Designing a minibinder against a Piscirickettsia salmonis amino acid-binding protein

The binder covers an exposed strand edge, the loops leading into it and a neighbouring proline-containing stretch on an amino acid-binding protein from Piscirickettsia salmonis. The target sequence may represent just one domain.

Target: MKIHCLPTYFSVCRFKVGTPLPVLKNLSFYSLSSDSEGLRLVLKEQDMPKRIRGVDHGWRALHFTDEDDNSEQCLNLLCSRLNSEQIESFVAPTYEMNFLFVQQHNLDAALDVIEDLEYQWA

Starting 90-residue binder: GASEEAAELLREELEELFEAALEQYEEQHPDLSKKSKEYKELKKKLEEMADEIVEAFKKGLKWHLTFIPPPGGPFLISLRIYDDRRRRRR

Structure prediction before any mutation:
């Protein structure tokens, strides 16, 4: 099982519902979700409008090559384990693949947790 | 709950986002007619997704919309709506 960390950095920001969302002419990655605080938006760092304040930069996207390990259920369990280790993470689901996001400064710790789970699965 | 005004603003923003997605799809497929079955199906799918998101928002449900438009191919568009009532029934 191999983990692919996308070379692109991603940015995360939040909006209250009713705040104008950025509408991009050249979409490449656009993830919009609801949470208890409002809307969460994930874009590639280069696509995030500079005028938006409070943007959390430096996120990395992890993708697993094995389809069973890339399932939303599997990644949600991984997110729960990472959260218990005080590593903030989230899943961006798609119909073909799911991405697990962690901040760059947490990447080594996140990989250690994943490695422990790989041993358990093997 | 969400207010009716916030739901209408969300709908308007989603419609703008989806219009931009359709324009990008057209640019990647210059032979595609707006009268084609493929275009009409994509547009209808996006309209249905907007309706589903607005309804989920009104109900206070969590949802996740992801675009990954690959260069020169079909858009990868996914919508997940989570009903937390199912998790409480266990």
């Amino acid at each position: 099982m191999k983990i692919h960390c996308l070379p692109t950095y991603f940015s995360v920001c939040r909006f209250k519902v009713g705040t104008p969302l950025p509408v991009l002419k050249n979409l490449s990655f656009y993830s919009l979700s609801s949470d208890s605080e409002g809307l969460r938006l994930v874009l590639k760092e280069q696509d995030m409008p500079k005028r938006i304040r409070g943007v959390d930069h430096g996120w990395r996207a992890l993708h697993f090559t094995d389809e069973d390990d890339n399932s939303e259920q599997c990644l949600n369990l991984l997110c729960s384990r990472l959260n218990s280790e005080q590593i903030e993470s989230f899943v961006a689901p798609t119909y073909e693949m799911n991405f697990l996001f962690v901040q760059q400064h947490n990447l080594d710790a996140a990989l250690d947790v994943i490695e422990d789970l790989e041993y358990q699965w093997a | 709950g969400a207010s009716e005004e916030a739901a209408e603003l969300l709908r308007e923003e989603l419609e703008e986002l989806f219009e931009a997605a359709l324009e990008q799809y057209e640019e990647q497929h210059p032979d595609l007619s707006k009268k084609s079955k493929e275009y009409k199906e994509l547009k209808k799918k996006l309209e249905e997704m907007a309706d589903e998101i607005v309804e989920a928002f009104k109900k206070g449900l969590k949802w996740h919309l992801t675009f990954i438009p690959p260069p020169g191919g079909p858009f990868l568009i996914s919508l997940r709506i989570y009903d937390d009532r199912r998790r409480r029934r266990r």

All structures and outcomes here come from computation, and no affinity has been measured.

The binder's first strand pairs with the target's edge at Tyr30, Leu32 and Ser34. Its first helix lies along the target loops from Gly18 to Leu27, and its second strand faces target Pro93, Thr94 and Glu72. Each step edits the binder and is compared with the working design, meaning the best so far.

1. A21K/I68P is expected to reduce affinity sharply. Binder Ile68, in the loop after the first strand, rests against target Phe29, Thr94 and Phe99, whereas proline reaches only Tyr95. Lys21 remains at the fringe of target Leu27, and binder Gln24 loses its contacts. Giving up a hydrophobic fit between aromatic rings is a plausible cost, though either edit could be responsible.

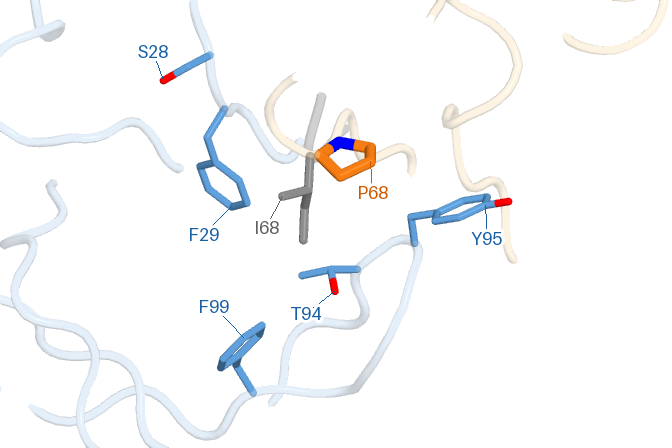
I68P near target Phe29, Thr94, Tyr95 and Phe99, with the old side chain gray, the new one orange and target residues blue. Each close-up shows one of several predicted models, with close polar atoms joined by dashes; the text counts only contacts that most of the models share.

2. With L14S/W63T, the modelled interaction gets much weaker, and the binder has no reliable placement. Its Trp63 normally spreads over target Leu32, Ser33, Ser34 and Leu39, a surface too broad for threonine to cover. Binder Leu14 only grazes target Leu32 but may support the first helix.

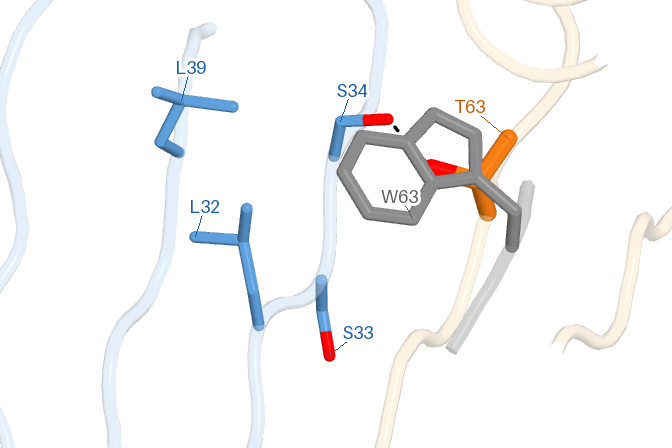
W63T beside target Leu32, Ser33, Ser34 and Leu39.

3. E16K/T66I leaves predicted affinity about the same. On the first strand, Ile66 retains threonine's contacts with target Phe29 and Thr94 and adds Ser31, but cannot make its hydrogen bond to the Pro93 backbone. The charge reversal at binder position 16 stays peripheral to target Val23. The working design is unchanged.

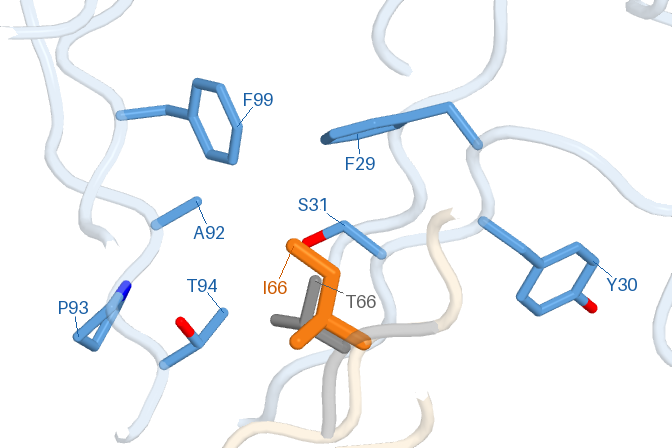
T66I among target Phe29, Ser31, Pro93 and Thr94.

4. After K62D/S78M, the modelled interaction holds roughly steady. Asp62 settles against target Ser34, and Met78 extends the second strand's reach from target Thr94 to Pro93 and Tyr95. Binder Arg80, however, loses its hold on Pro93 and the Thr94 backbone, so gains and losses may cancel. Neither edit is kept.

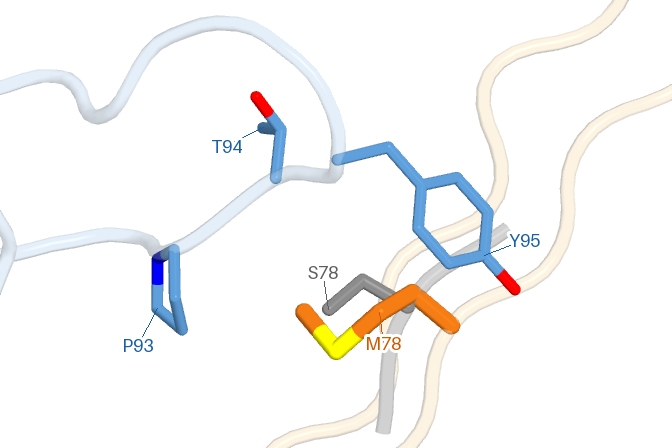
S78M facing target Pro93, Thr94 and Tyr95.

5. A21D/F57M is expected to enhance affinity and enters the working design. Where Ala21 on the first helix hardly reaches target Leu27, aspartate lies against Tyr30 and hydrogen-bonds to it, a natural pairing of carboxylate and phenol. Met57 on the second helix preserves phenylalanine's contact with target Val17. The new bond is an appealing explanation, but the edits are not tested separately.

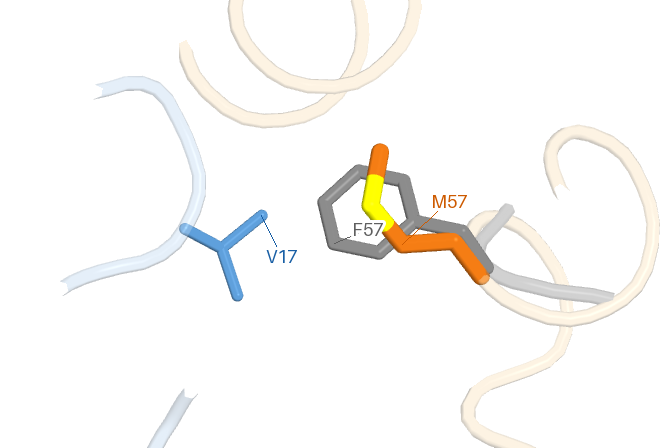
F57M next to target Val17.

6. With Q24F/R80F, the modelled interaction gets stronger, and both edits are carried forward. Phe24 trades glutamine's hydrogen bonds to the target loop backbone for contact across Asn26, Leu27 and Ser28. Arg80 touches only target Pro93 at this stage, while Phe80 covers Pro93, Thr94 and Tyr95. Binder Leu79 also gains a backbone hydrogen bond to Tyr95. Broad, flat rings appear to suit these loop surfaces, though their separate contributions are unknown.

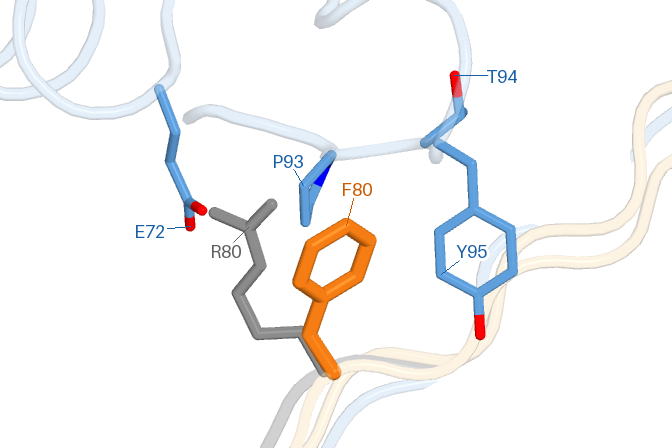
R80F with target Glu72, Pro93, Thr94 and Tyr95.

7. L61K/S78M is expected to reduce affinity. Met78 still touches target Thr94 and Tyr95 but lacks serine's hydrogen bond to the Tyr95 backbone, and binder Thr66 and Leu76 lose contacts. S78M was tolerated in step 4, so the cost may depend on the new Phe80 neighbour. It could also come from Lys61, although that loop position only skims target Ser34.

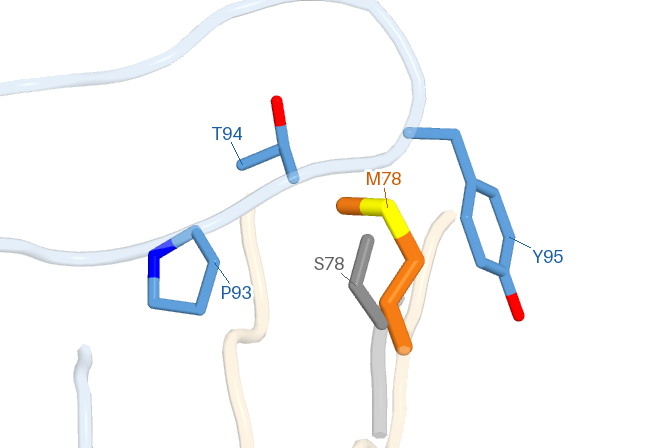
S78M alongside target Pro93, Thr94 and Tyr95.

8. L14H/F80M makes the modelled interaction far weaker. Met80 meets the same target residues as phenylalanine, and His14 engages target Leu32 more than leucine does, so the local contacts explain little. Binder Ala20 and Phe24 lose contacts along the target loop, suggesting that a polar ring at position 14 may unsettle the first helix.

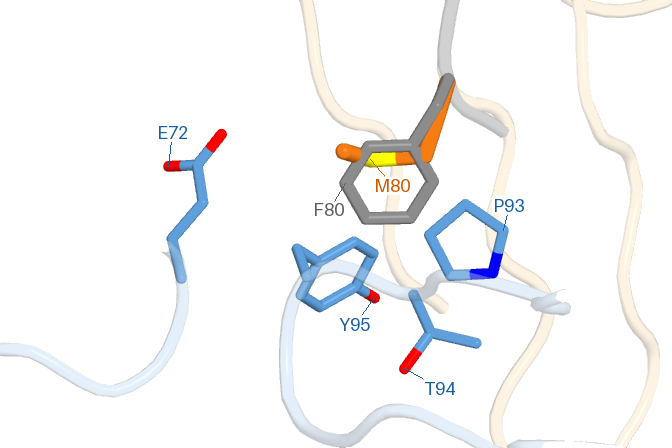
F80M near target Pro93, Thr94 and Tyr95.

9. Expect reduced affinity from W63S/I77W. Ser63 maintains the backbone pairing with target Ser34 but gives up all of tryptophan's packing, including on Leu32 and Leu39. On the second strand, Trp77 turns a marginal approach to target Tyr30 into a hydrogen bond. That gain seems too small to offset uncovering the leucines.

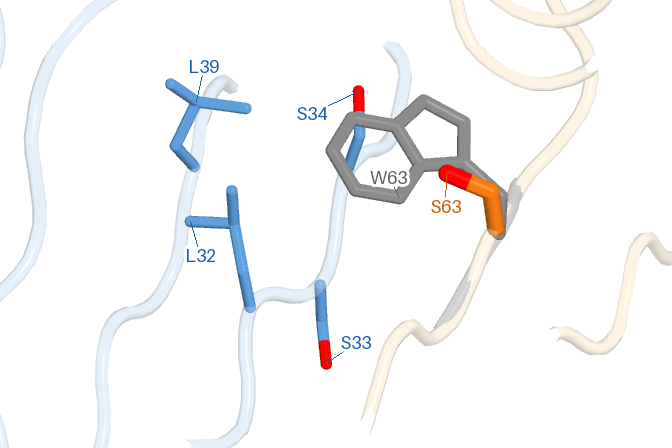
W63S opposite target Leu32, Ser33, Ser34 and Leu39.

10. For L14E/E23K, the modelled interaction becomes much weaker. Glu14 loses leucine's slight touch on target Leu32, and binder position 23 has no lasting contact with either charge. Every polar replacement of Leu14 has now accompanied a large predicted loss, each with a different partner edit. This suggests a structural role for the leucine.

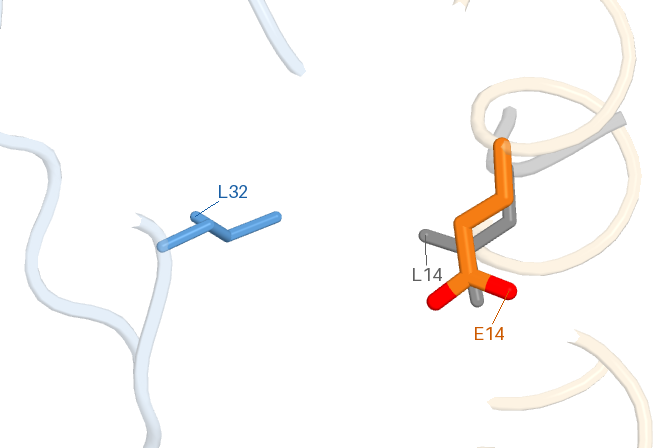
L14E near target Leu32.

11. F18V/L76I is expected to reduce affinity greatly. Ile76 keeps leucine's loop contact with target Glu96, while Val18 loses only a glancing touch on Tyr30. Binder Tyr82 also loses its hydrogen bond to target Glu72. These changes hardly explain so large a drop, and Phe18 may instead be needed to fill the binder's core.

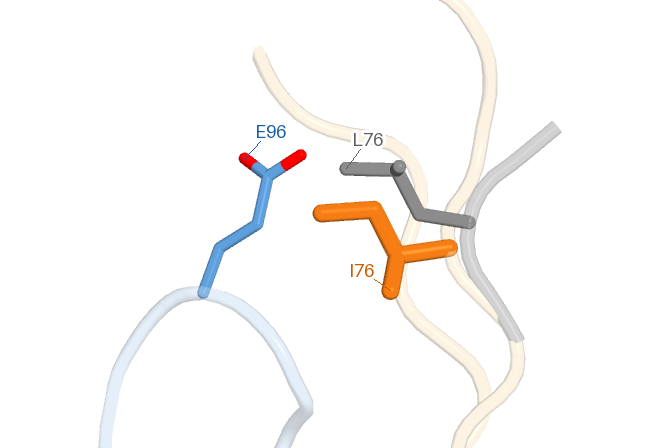
L76I beside target Glu96.

12. E13Q/F67L brings little change in predicted affinity and is not adopted. Gln13 reproduces glutamate's contacts with target Pro20 and Leu21, including the bond to the Leu21 backbone, so the charge looks dispensable. Leu67 preserves strand pairing and side-chain contact with target Tyr30 and adds Ser28. The bond from binder Tyr82 to target Glu72 disappears again, this time without an evident penalty.

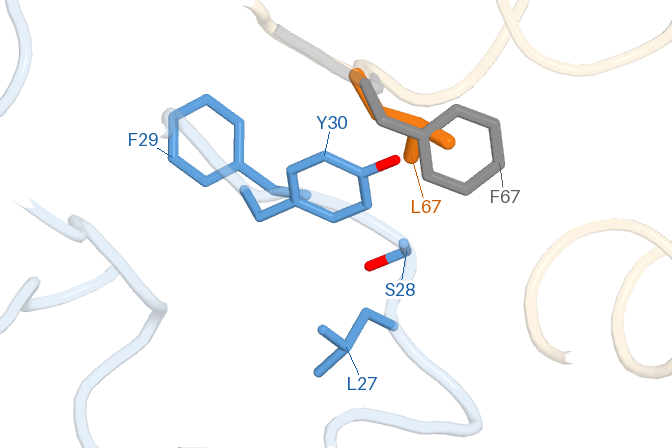
F67L along target Leu27, Ser28, Phe29 and Tyr30.

13. With K62P/H64Q, the modelled interaction is essentially unchanged, and so the working design stays. Pro62 sits at the edge of the interface near target Ser34, as lysine does. Gln64 keeps histidine's contacts with target Ser33 and Pro93 and adds a hydrogen bond to the Val91 backbone. Bonds lost by binder Trp63, Thr66 and Tyr82 may offset this.

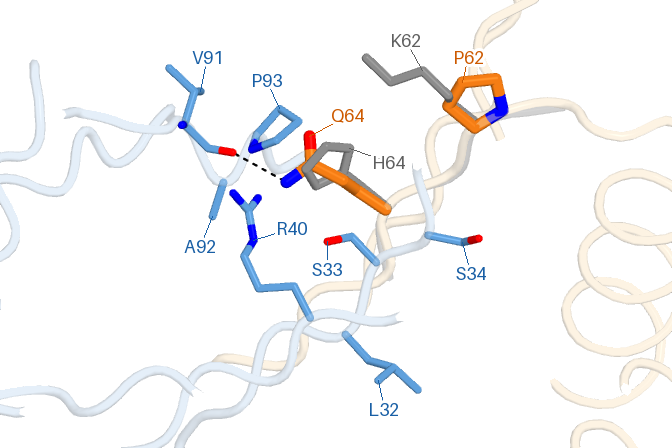
K62P and H64Q near target Ser33, Ser34, Val91 and Pro93.

14. F67N/S78A weakens the modelled interaction. Asn67 still pairs with and touches target Tyr30, but offers its ring a less hydrophobic partner than phenylalanine or leucine. Ala78 loses both the contact with target Thr94 and the hydrogen bond to the Tyr95 backbone. Either change could account for the decline.

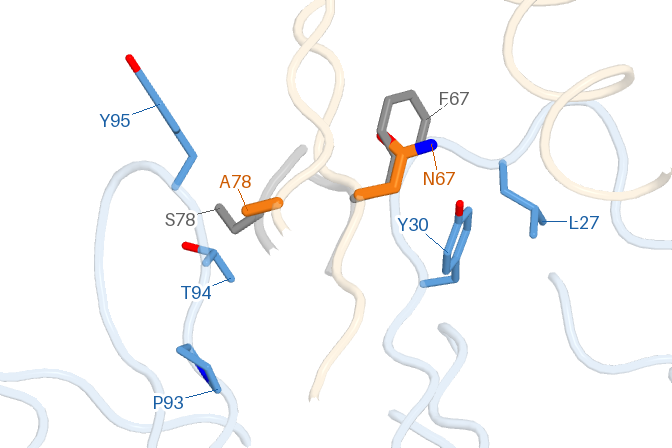
F67N and S78A with target Tyr30, Thr94 and Tyr95.

15. L65Y/S78G is expected to lower affinity. Tyr65 retains leucine's contact with target Tyr30 and its pairing with Leu32, adding a backbone hydrogen bond to Ser31. Gly78 scarcely reaches the target and cannot supply serine's hydroxyl, and its flexibility may also loosen the strand. All replacements tried at 78 since step 6 lose the bond to target Tyr95, though none is tested alone.

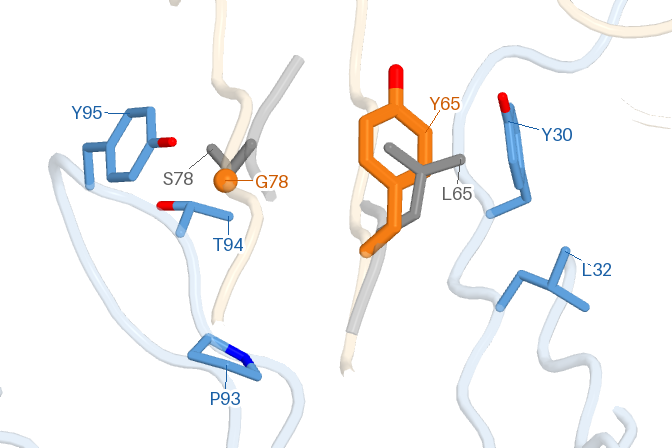
L65Y and S78G with target Tyr30, Leu32, Thr94 and Tyr95.

16. Under W63T/Y82H, the modelled interaction gets weaker. Thr63 preserves strand pairing and a further hydrogen bond with target Ser34, yet leaves Leu32 and Leu39 uncovered. His82 still bonds to target Glu72 but lacks tyrosine's packing against it. As in step 9, hydrogen bonds do not seem to replace the large indole surface.

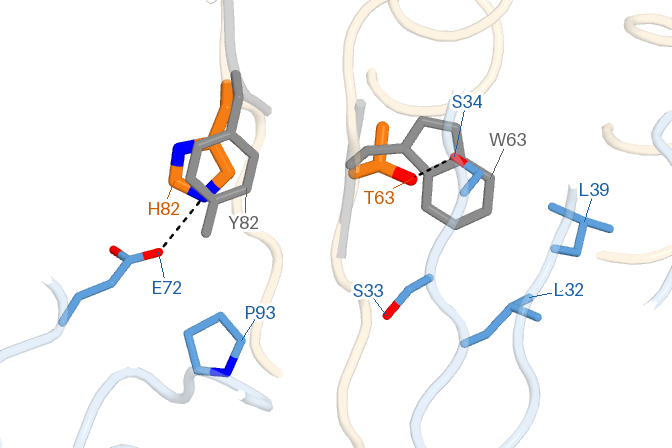
W63T and Y82H with target Leu32, Ser34, Leu39 and Glu72.

17. A20E/F80I is expected to reduce affinity. Glu20 touches target Lys25 as alanine does, with no salt bridge despite their opposite charges. The shorter, branched Ile80 keeps target Pro93 and Thr94 but no longer reaches Tyr95, and neighbouring binder hydrogen bonds are lost. Poorer coverage of this loop is a likely contributor.

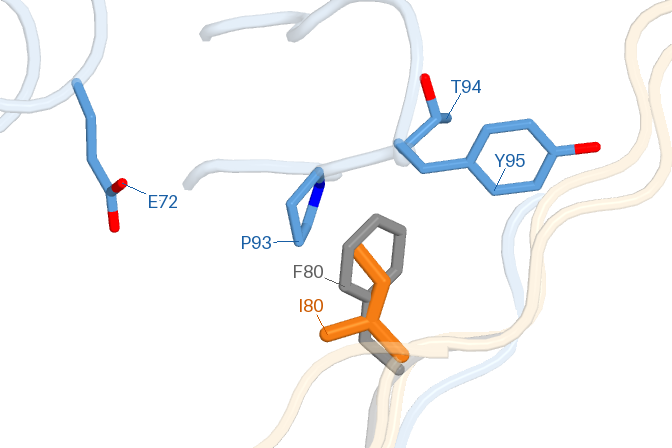
F80I facing target Pro93, Thr94 and Tyr95.

The best design overall comes from step 6 and carries A21D/Q24F/F57M/R80F. Its interface is confidently modelled, and its predicted interaction is far stronger than that of the starting binder.

Final binder: GASEEAAELLREELEELFEADLEFYEEQHPDLSKKSKEYKELKKKLEEMADEIVEAMKKGLKWHLTFIPPPGGPFLISLFIYDDRRRRRR

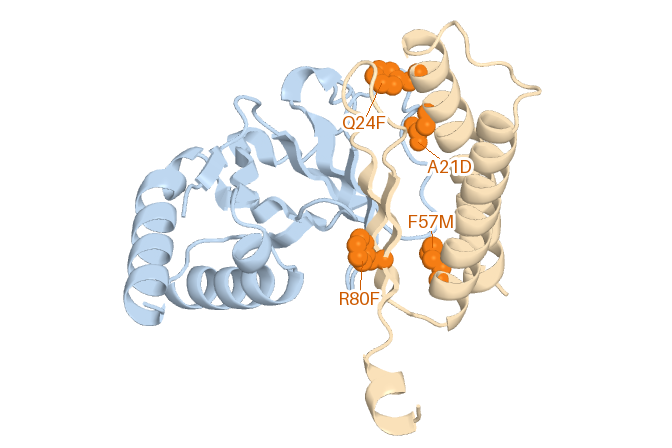
The final complex, with the target pale blue, the binder pale orange and the side chains that differ from the start as orange spheres.

Because the edits come in pairs, preferences at single positions remain inferences. The predictions favor a binder strand paired with target Tyr30, Leu32 and Ser34 and backed by hydrophobic side chains. That means tryptophan at 63 over target Leu32 and Leu39, phenylalanine or leucine at 67 against Tyr30, and isoleucine at 68 against Phe29 and Phe99.

On either side, they favor aromatic rings, with binder Phe24 across target Asn26 to Ser28 and Phe80 across Pro93 to Tyr95. The preferred polar partners are binder Asp21 for target Tyr30 and Ser78 for the Tyr95 backbone. Methionine at 57 serves against target Val17, while binder positions 13, 16, 62, 64 and 66 tolerate the substitutions tried.

The predictions argue against small residues at 63, proline at 68, and replacing Ser78 or Phe80 once the two sit together. They also favor keeping binder Leu14 and Phe18, which hardly touch the target but may hold the binder in the shape this surface needs.